# Shaping a minibinder against a Streptomyces transcriptional regulator

Our target was a winged helix-turn-helix transcriptional regulator from an unclassified Streptomyces, possibly just one domain of it. The site took in a helical stretch around K52 to E60, nearby strand and loop residues, and a long, largely helical run from E83 to E113.

Target sequence: MTIAKDGPRLRSVQVADELRKELDAGKYVPGKKMPSIKDLAERFDVAEETVKKGLATLREERRIFSVPNRGHFVVDPDSEAGEATAGREDVLELISALRSEVRELNTRVAQLEERIDSGDA

The starting minibinder, 87 residues long: SRHRRLIRRLVRLRPGSKYARYYFRRVRRFARRYLGEEDADEAAEDAEEDALSGEELAERLRSILSQLPVFVLESLVEIFEEAVAAN

The predicted pose of the binder on its target:
């Protein structure tokens, strides 16, 4: 499969279009892993960044979803549970870290606002 | 859809405040880790974001959030609503 370099459409859009056609045709099993970014870049003869942009489009369309440290998977429209449980422990760690960071930031903001309101107190 | 409603709720929480860029930075970094894109130059992204208007920042946030699943967005809403309530 070859992506046109001089076509009227961006290469990332063409990658997304081709993958969408393959998803519609059933080439990839719902709930199963998509080929890696490296494999797709080699297959389409494009930079990995181009593939990442194409996959971002498919994620926005909710045709695929990301699992931290495991790659991208095909959305199964009949099963929300698969997406919700994929990589759950890794996701919970990321969410917990973010919660801590936001709480710390919020404390710093509150301290700054208090100093401004109090002046030189 | 629930996905779109959650994104709209998150974007409206604090996109234009004096400190909104710091909260947005945390969300962007979280999304990078979630999507496996940790090799991005965070300092360059921070500098780019400092130059964005509030409207441009909100659009950037919407694009990032659109790539995340509903259960992640639900967690983000809980985190940021808790933060807003605490202030």
């Amino acid at each position: 499969m070859t992506i046109a370099k001089d076509g009227p459409r961006l290469r990332s859009v063409q990658v997304a279009d081709e993958l969408r056609k393959e998803l519609d045709a059933g080439k990839y099993v719902p709930g199963k892993k998509m080929p890696s970014i490296k494999d797709l870049a080699e297959r389409f003869d494009v930079a990995e960044e181009t593939v990442k942009k194409g996959l971002a489009t498919l994620r926005e369309e909710r045709r695929i979803f990301s699992v931290p440290n495991r790659g991208h998977f095909v959305v199964d429209p009949d099963s929300e549970a698969g997406e919700a449980t994929a990589g759950r422990e890794d996701v919970l760690e990321l969410i917990s870290a973010l919660r801590s960071e936001v709480r710390e930031l919020n404390t710093r903001v509150a301290q700054l606002e208090e100093r401004i309101d109090s002046g030189d107190a | 859809s629930r996905h779109r409603r959650l994104i709209r709720r998150l974007v409206r929480l604090r996109p234009g405040s004096k400190y909104a860029r710091y909260y947005f930075r945390r969300v962007r970094r979280f999304a990078r880790r979630y999507l496996g894109e940790e090799d991005a130059d965070e300092a360059a992204e921070d500098a780019e974001e400092d130059a964005l208007s509030g409207e441009e920042l909100a659009e950037r946030l919407r694009s990032i959030l659109s790539q995340l699943p509903v259960f992640v967005l639900e967690s983000l809403v809980e985190i940021f609503e808790e933060a807003v309530a605490a202030n």

Nothing here was made or tested, and every structure and binding effect was computed. At each step, a script made replacements in the working design, the best binder so far.

## Helices 4 and 5 and their neighbors

We began with E82G/A86I. The binder's E82 formed salt bridges with the target's R99 and R103, while A86 grazed its N106. So, this variant versus the working design: they were predicted to bind about the same, and nothing was carried forward. Neither new residue made steady contact, suggesting that those exposed salt bridges contributed little overall.

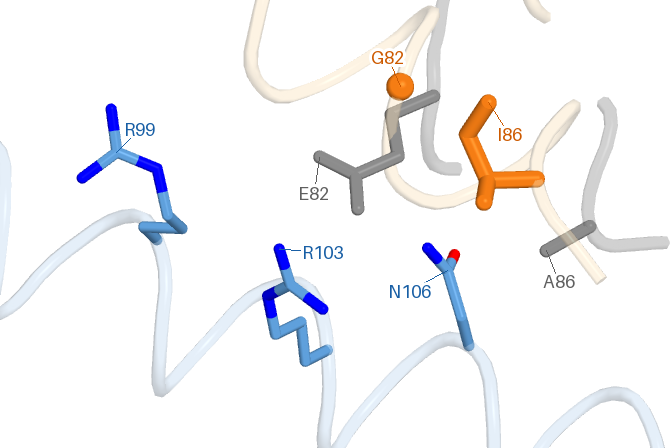
E82G/A86I near the target's R99, R103 and N106, with old side chains gray, new ones orange and target residues blue. Throughout, dashed lines are the polar contacts of just the one model drawn; the discussion ignores those that don't recur across predictions.

Next came S66K, at a helix 4 serine that lay against the target's E60. The binder bearing S66K outperformed the working design in the prediction and took its place. The lysine still rested on that glutamate, and nearby contacts rearranged. Positive charge may have suited the acidic neighbor, although no salt bridge appeared.

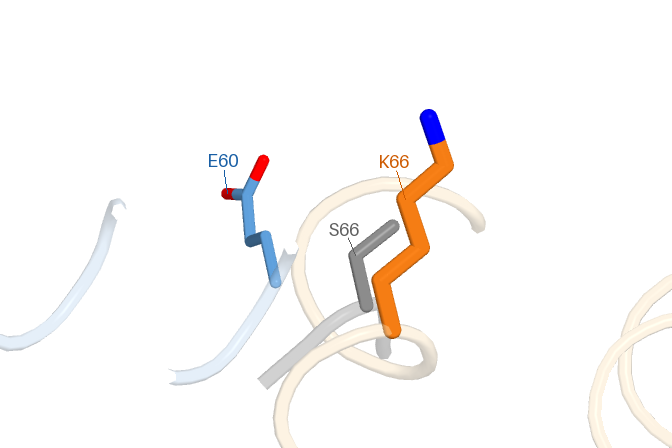
S66K beside the target's E60.

Y19N/F71E changed two aromatics. The binder's Y19 covered the target's V109, L112 and E113, and F71 met its T85, A86 and V91. Predicted binding fell far below that of the working design. No reliable pose emerged. Polar side chains probably suited these largely nonpolar patches poorly, though either replacement could have been responsible.

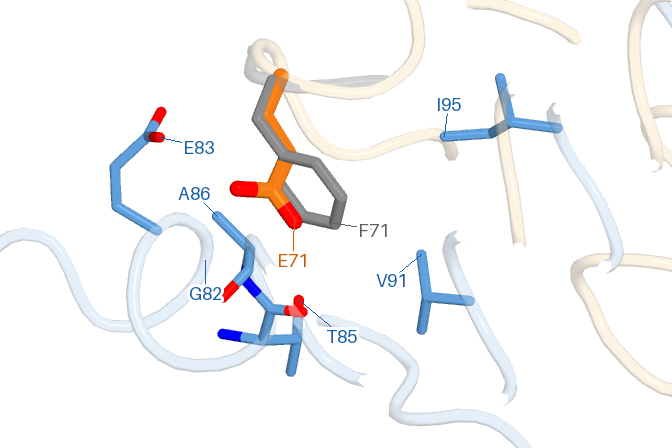
F71E, overlaid on the earlier pose, near the target's T85, A86 and V91.

P69V replaced the proline just before helix 5, which touched the target's G82. The computed verdict was a large loss. The model could not place the binder with confidence, perhaps because proline's rigid ring had been setting the turn into the helix.

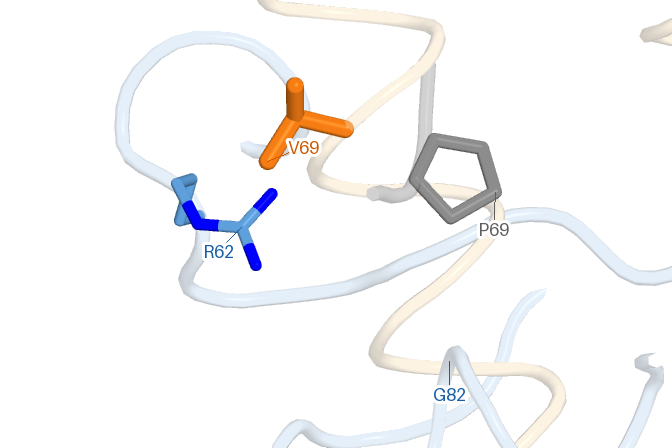
P69V, overlaid on the earlier pose, near the target's R62 and G82.

Y19K/F71V returned to the aromatics on the target's V109 and V91 patches. All told, this variant was predicted to bind far more weakly. The lysine hydrogen-bonded to the target's N106 instead of covering the old patch, and the valine only brushed its T85. One new hydrogen bond apparently could not repay so much lost packing.

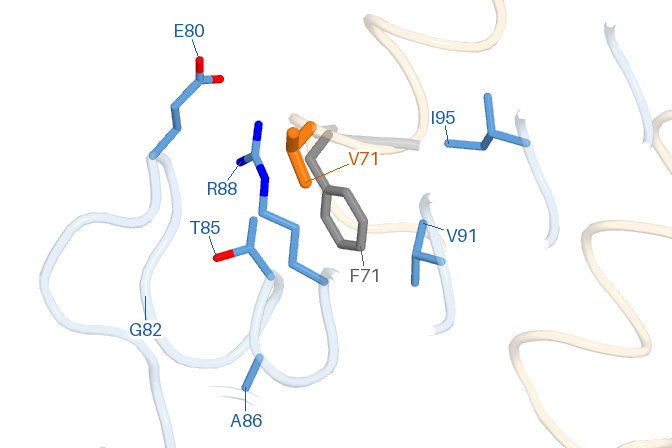
F71V among the target's T85, A86 and V91.

F30H/I79V addressed the middle of the long helix, where the binder's F30 contacted the target's L94, I95 and L98, and I79 its L98, R99 and V102. This variant was modelled as a far weaker binder, with no dependable pose. Histidine is more polar and valine shorter, so either might have weakened the hydrophobic center.

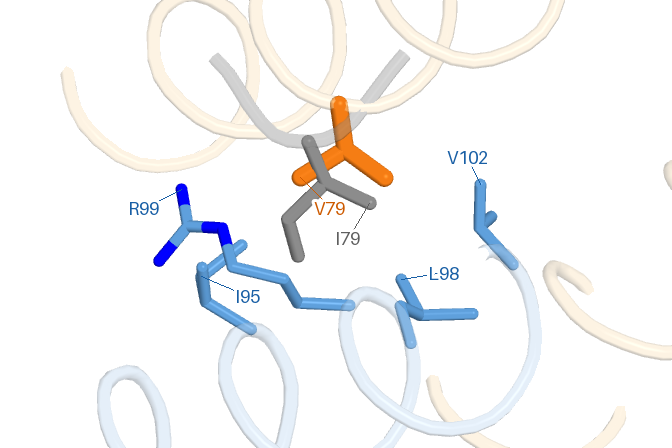
I79V near the target's I95, L98, R99 and V102.

Then came L35H/F71Y. The binder's L35 leaned on the target's R59, and F71 still met its T85, A86 and V91. Against the working design, the variant was predicted to bind far more tightly, so both replacements were kept. The histidine retained the packing and added hydrogen bonds to the target's R59 and S66. The tyrosine settled against its A84, R88 and V91. Rings with polar groups plausibly suited these mixed surfaces, but we could not divide the credit.

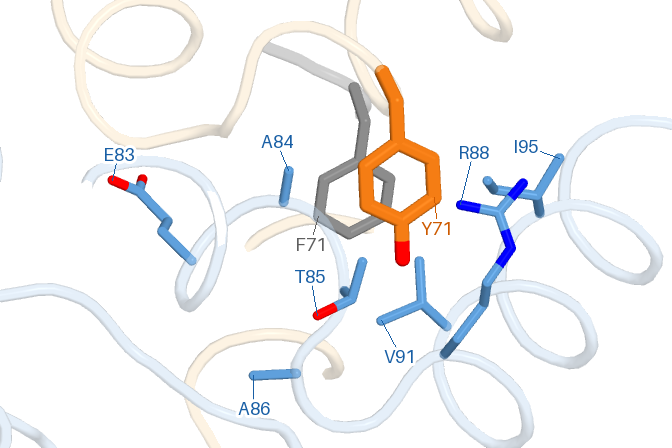
F71Y among the target's A84, R88 and V91.

## Along the target's long helix

R33K changed an arginine that lay on the target's L94 and formed a salt bridge with its E101. The binder bearing R33K performed about like the working design in the model and was not adopted. Lysine kept the leucine contact without the bridge, suggesting that the bridge was dispensable.

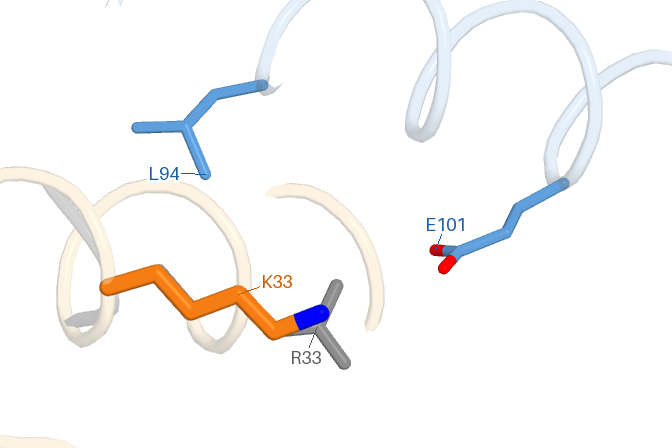
R33K near the target's L94 and E101.

P69H revisited the proline, now against the target's E83. Predicted binding trailed far behind that of the working design, and the pose was uncertain. With valine and histidine both faring poorly, backbone shape seemed a likelier explanation than any particular contact.

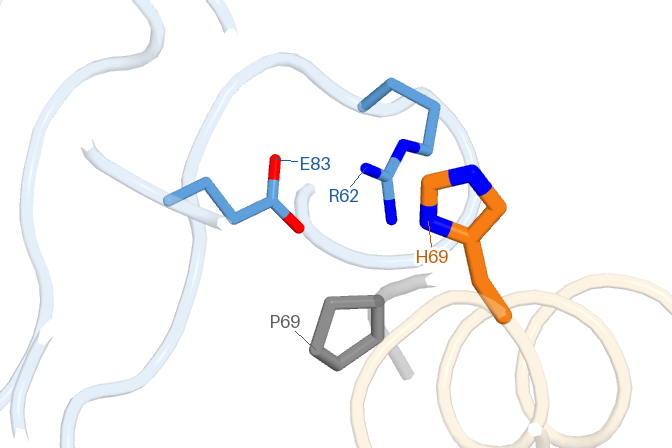
P69H, overlaid on the earlier pose, near the target's R62 and E83.

In E82D/A86T, the binder's glutamate had been paired with the target's R103, and its alanine had skimmed the target's N106. The computed verdict was neutral, and the working design stayed. Aspartate preserved the salt bridge, while threonine found no lasting partner. Again, these positions appeared tolerant.

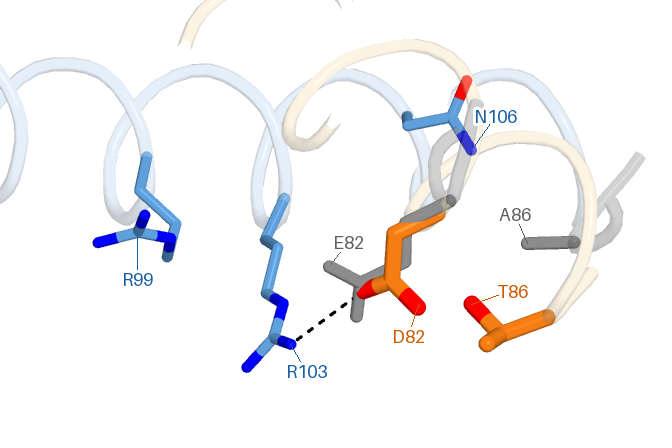
E82D/A86T near the target's R99, R103 and N106.

S75G/F80S altered two helix 5 residues, resting respectively on the target's I95 and V102. All told, the variant was expected to bind far more weakly. Glycine hardly reached the isoleucine, serine made no steady contact, and the binder's Y23, Y34 and P69 also lost packing. Smaller side chains probably left gaps, and glycine may have loosened the helix.

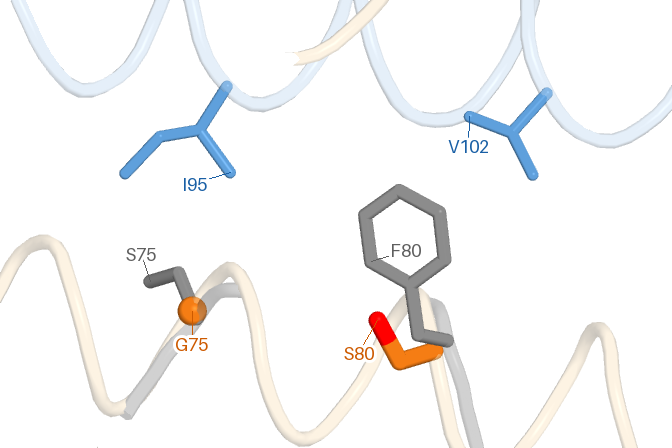
S75G/F80S near the target's I95 and V102.

Y19L/E37Q involved two loops. The binder's Y19 covered the target's V109, L112 and E113, now hydrogen-bonding to that glutamate, while E37 touched its K52 and formed a salt bridge with its R59. This variant was a far weaker binder in the prediction. Leucine kept only the valine contact, glutamine held nothing steadily, and the pose shifted. Lost ring coverage, lost charge or both could explain it.

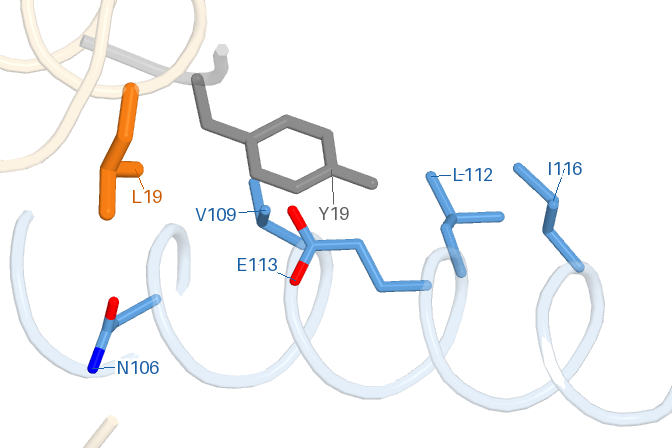
Y19L near the target's V109, L112 and E113.

I79F enlarged the side chain that sat on the target's L98, R99 and V102. Compared with the working design, it was predicted to bind far more weakly. Phenylalanine lost the leucine contact, and the binder's Y19 and Y23 lost some packing farther along. The ring probably fitted less well than the branched isoleucine, so more hydrophobic bulk was not enough.

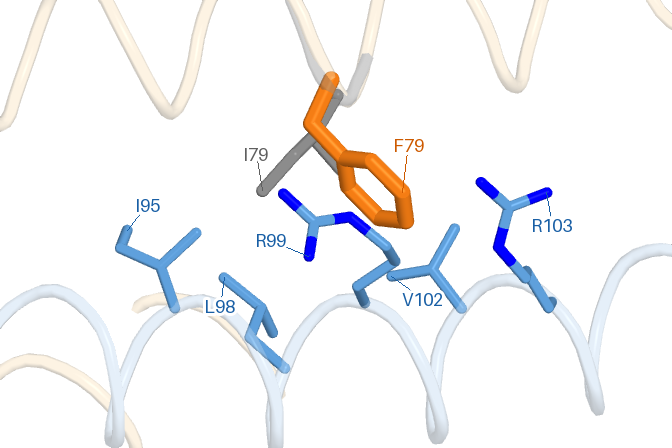
I79F among the target's L98, R99 and V102.

## The polar rim and helix 2

K18P/S63K changed a lysine paired with the target's E113 and a serine hydrogen-bonded to its E60. The binder bearing both greatly underperformed the working design in the model. Neither newcomer kept a steady contact, and the binder's Y23, R33 and Y34 lost interactions too. Proline may have distorted the loop, or lysine may have overshot a short hydrogen bond. Placing positive charge near a glutamate did not guarantee a pairing.

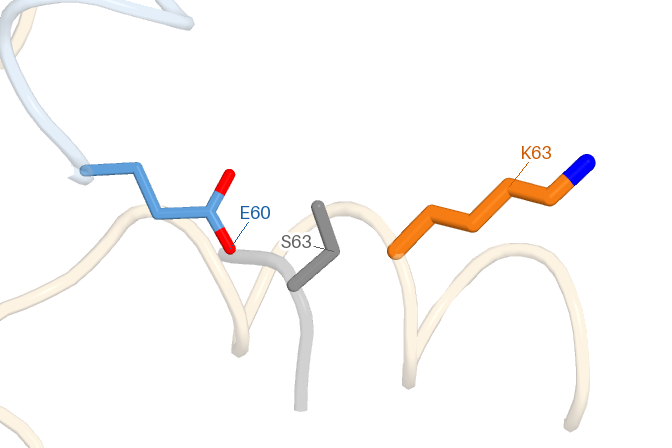
S63K near the target's E60.

Q67T shortened a glutamine that lay across the target's A56, R59 and E60 and hydrogen-bonded to the arginine. Computed binding fell far short of the working design's. Threonine scarcely reached that arginine, and the binder's Y23 and Y34 lost packing. Glutamine's length and amide probably helped seat the whole binder.

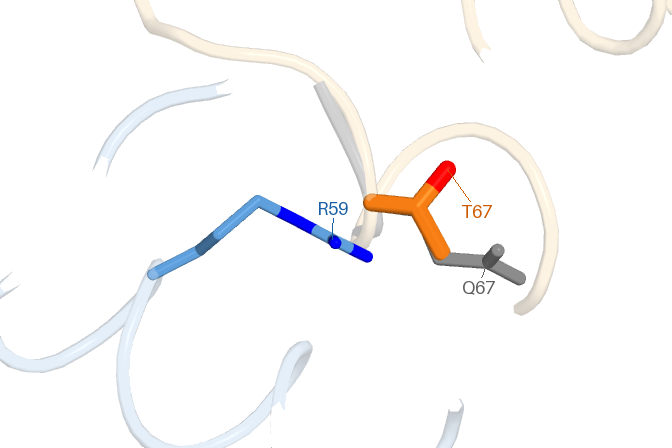
Q67T near the target's R59, with the earlier binder overlaid on the new pose.

With Y22K/D39I, we changed a tyrosine on the target's L105 and an aspartate paired with its K52. The predicted verdict was a loss, though a more moderate one. Lysine still touched the leucine, but isoleucine made no steady contact, and the binder's R26 came near the target's R108. The missing salt bridge, the missing ring or repulsion between arginines could each have contributed.

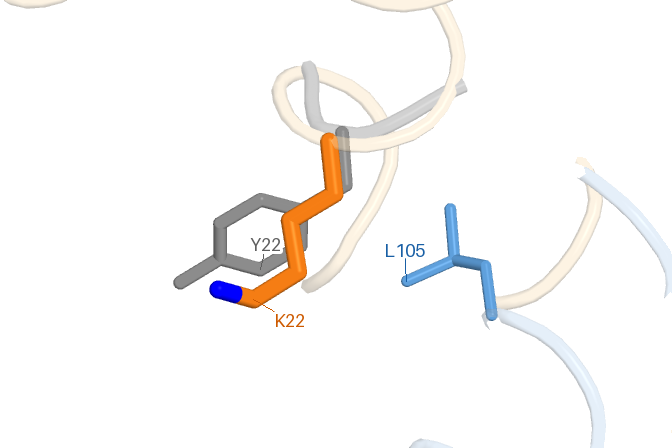
Y22K beside the target's L105.

Y19A/R33Q changed the tyrosine on the target's V109, L112 and E113, along with the arginine on its L94 and E101. All told, the variant was predicted to bind far more weakly, and no trustworthy pose was found. Since R33K had tolerated losing the salt bridge, the tyrosine was the likelier cause, although it was never replaced alone.

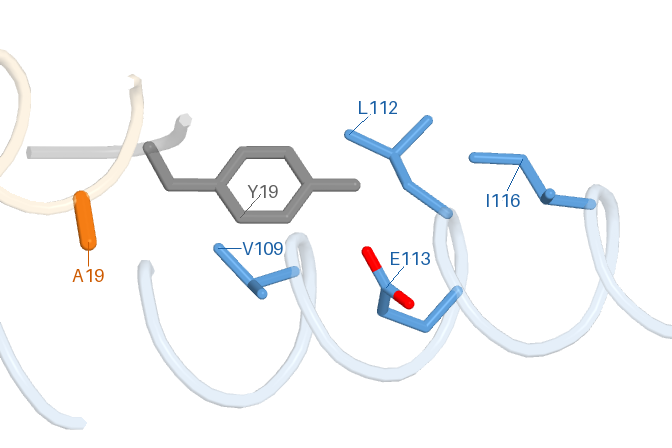
Y19A, overlaid on the earlier pose, near the target's V109, L112 and E113.

H3R/R26L changed a histidine that brushed the target's R62 and an arginine that rested on its E101. This variant was modelled as a stronger binder and became the working design. Leucine spread across the target's E101, V102 and L105, plausibly extending the hydrophobic interface. The new arginine lay against the target's R62 despite their like charges, so its contribution remained unclear.

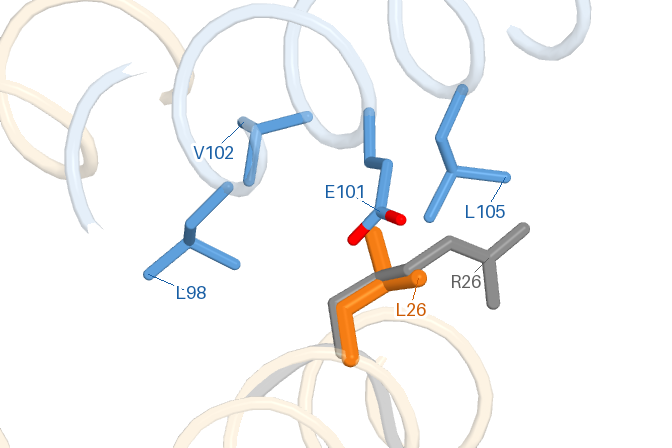
R26L among the target's L98, E101, V102 and L105.

## What this surface asks of a binder

The best design carried H3R/R26L/L35H/S66K/F71Y. It was predicted to bind far better than the starting design, with a confidently modelled interface.

Final sequence: SRRRRLIRRLVRLRPGSKYARYYFRLVRRFARRYHGEEDADEAAEDAEEDALSGEELAERLRSILKQLPVYVLESLVEIFEEAVAAN

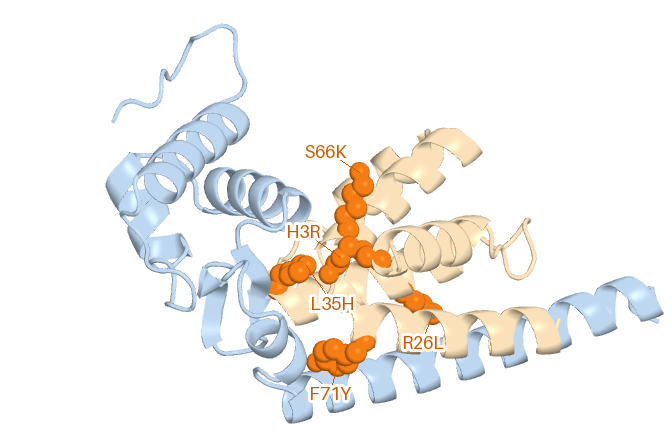
The final complex, with the target pale blue, the binder pale orange and the changed side chains as orange spheres.

The predictions favored continuous, well-fitted packing along the target's long helix, from V91 to V109. On the binder, that meant aromatics at 19, 30 and 71, leucine at 26 and isoleucine at 79, supported by Y22, Y23, Y34, S75 and F80. Most of these preferences came from paired replacements or contacts alone, so they were less certain than the preference for isoleucine over phenylalanine at 79.

Around the target's R59 and E60, the predictions favored polar side chains that could also pack: the binder's Q67, K66 and probably H35. Proline was preferred at binder position 69, while 82 and 86 were tolerant and 33 accepted lysine.

The changes to avoid, by these predictions, were stripping rings from the hydrophobic contacts, crowding position 79, shortening Q67 and replacing P69. The binder's rim contacts at K18, E37, D39 and S63 also deserved caution, since each was lost only in variants predicted to bind more weakly.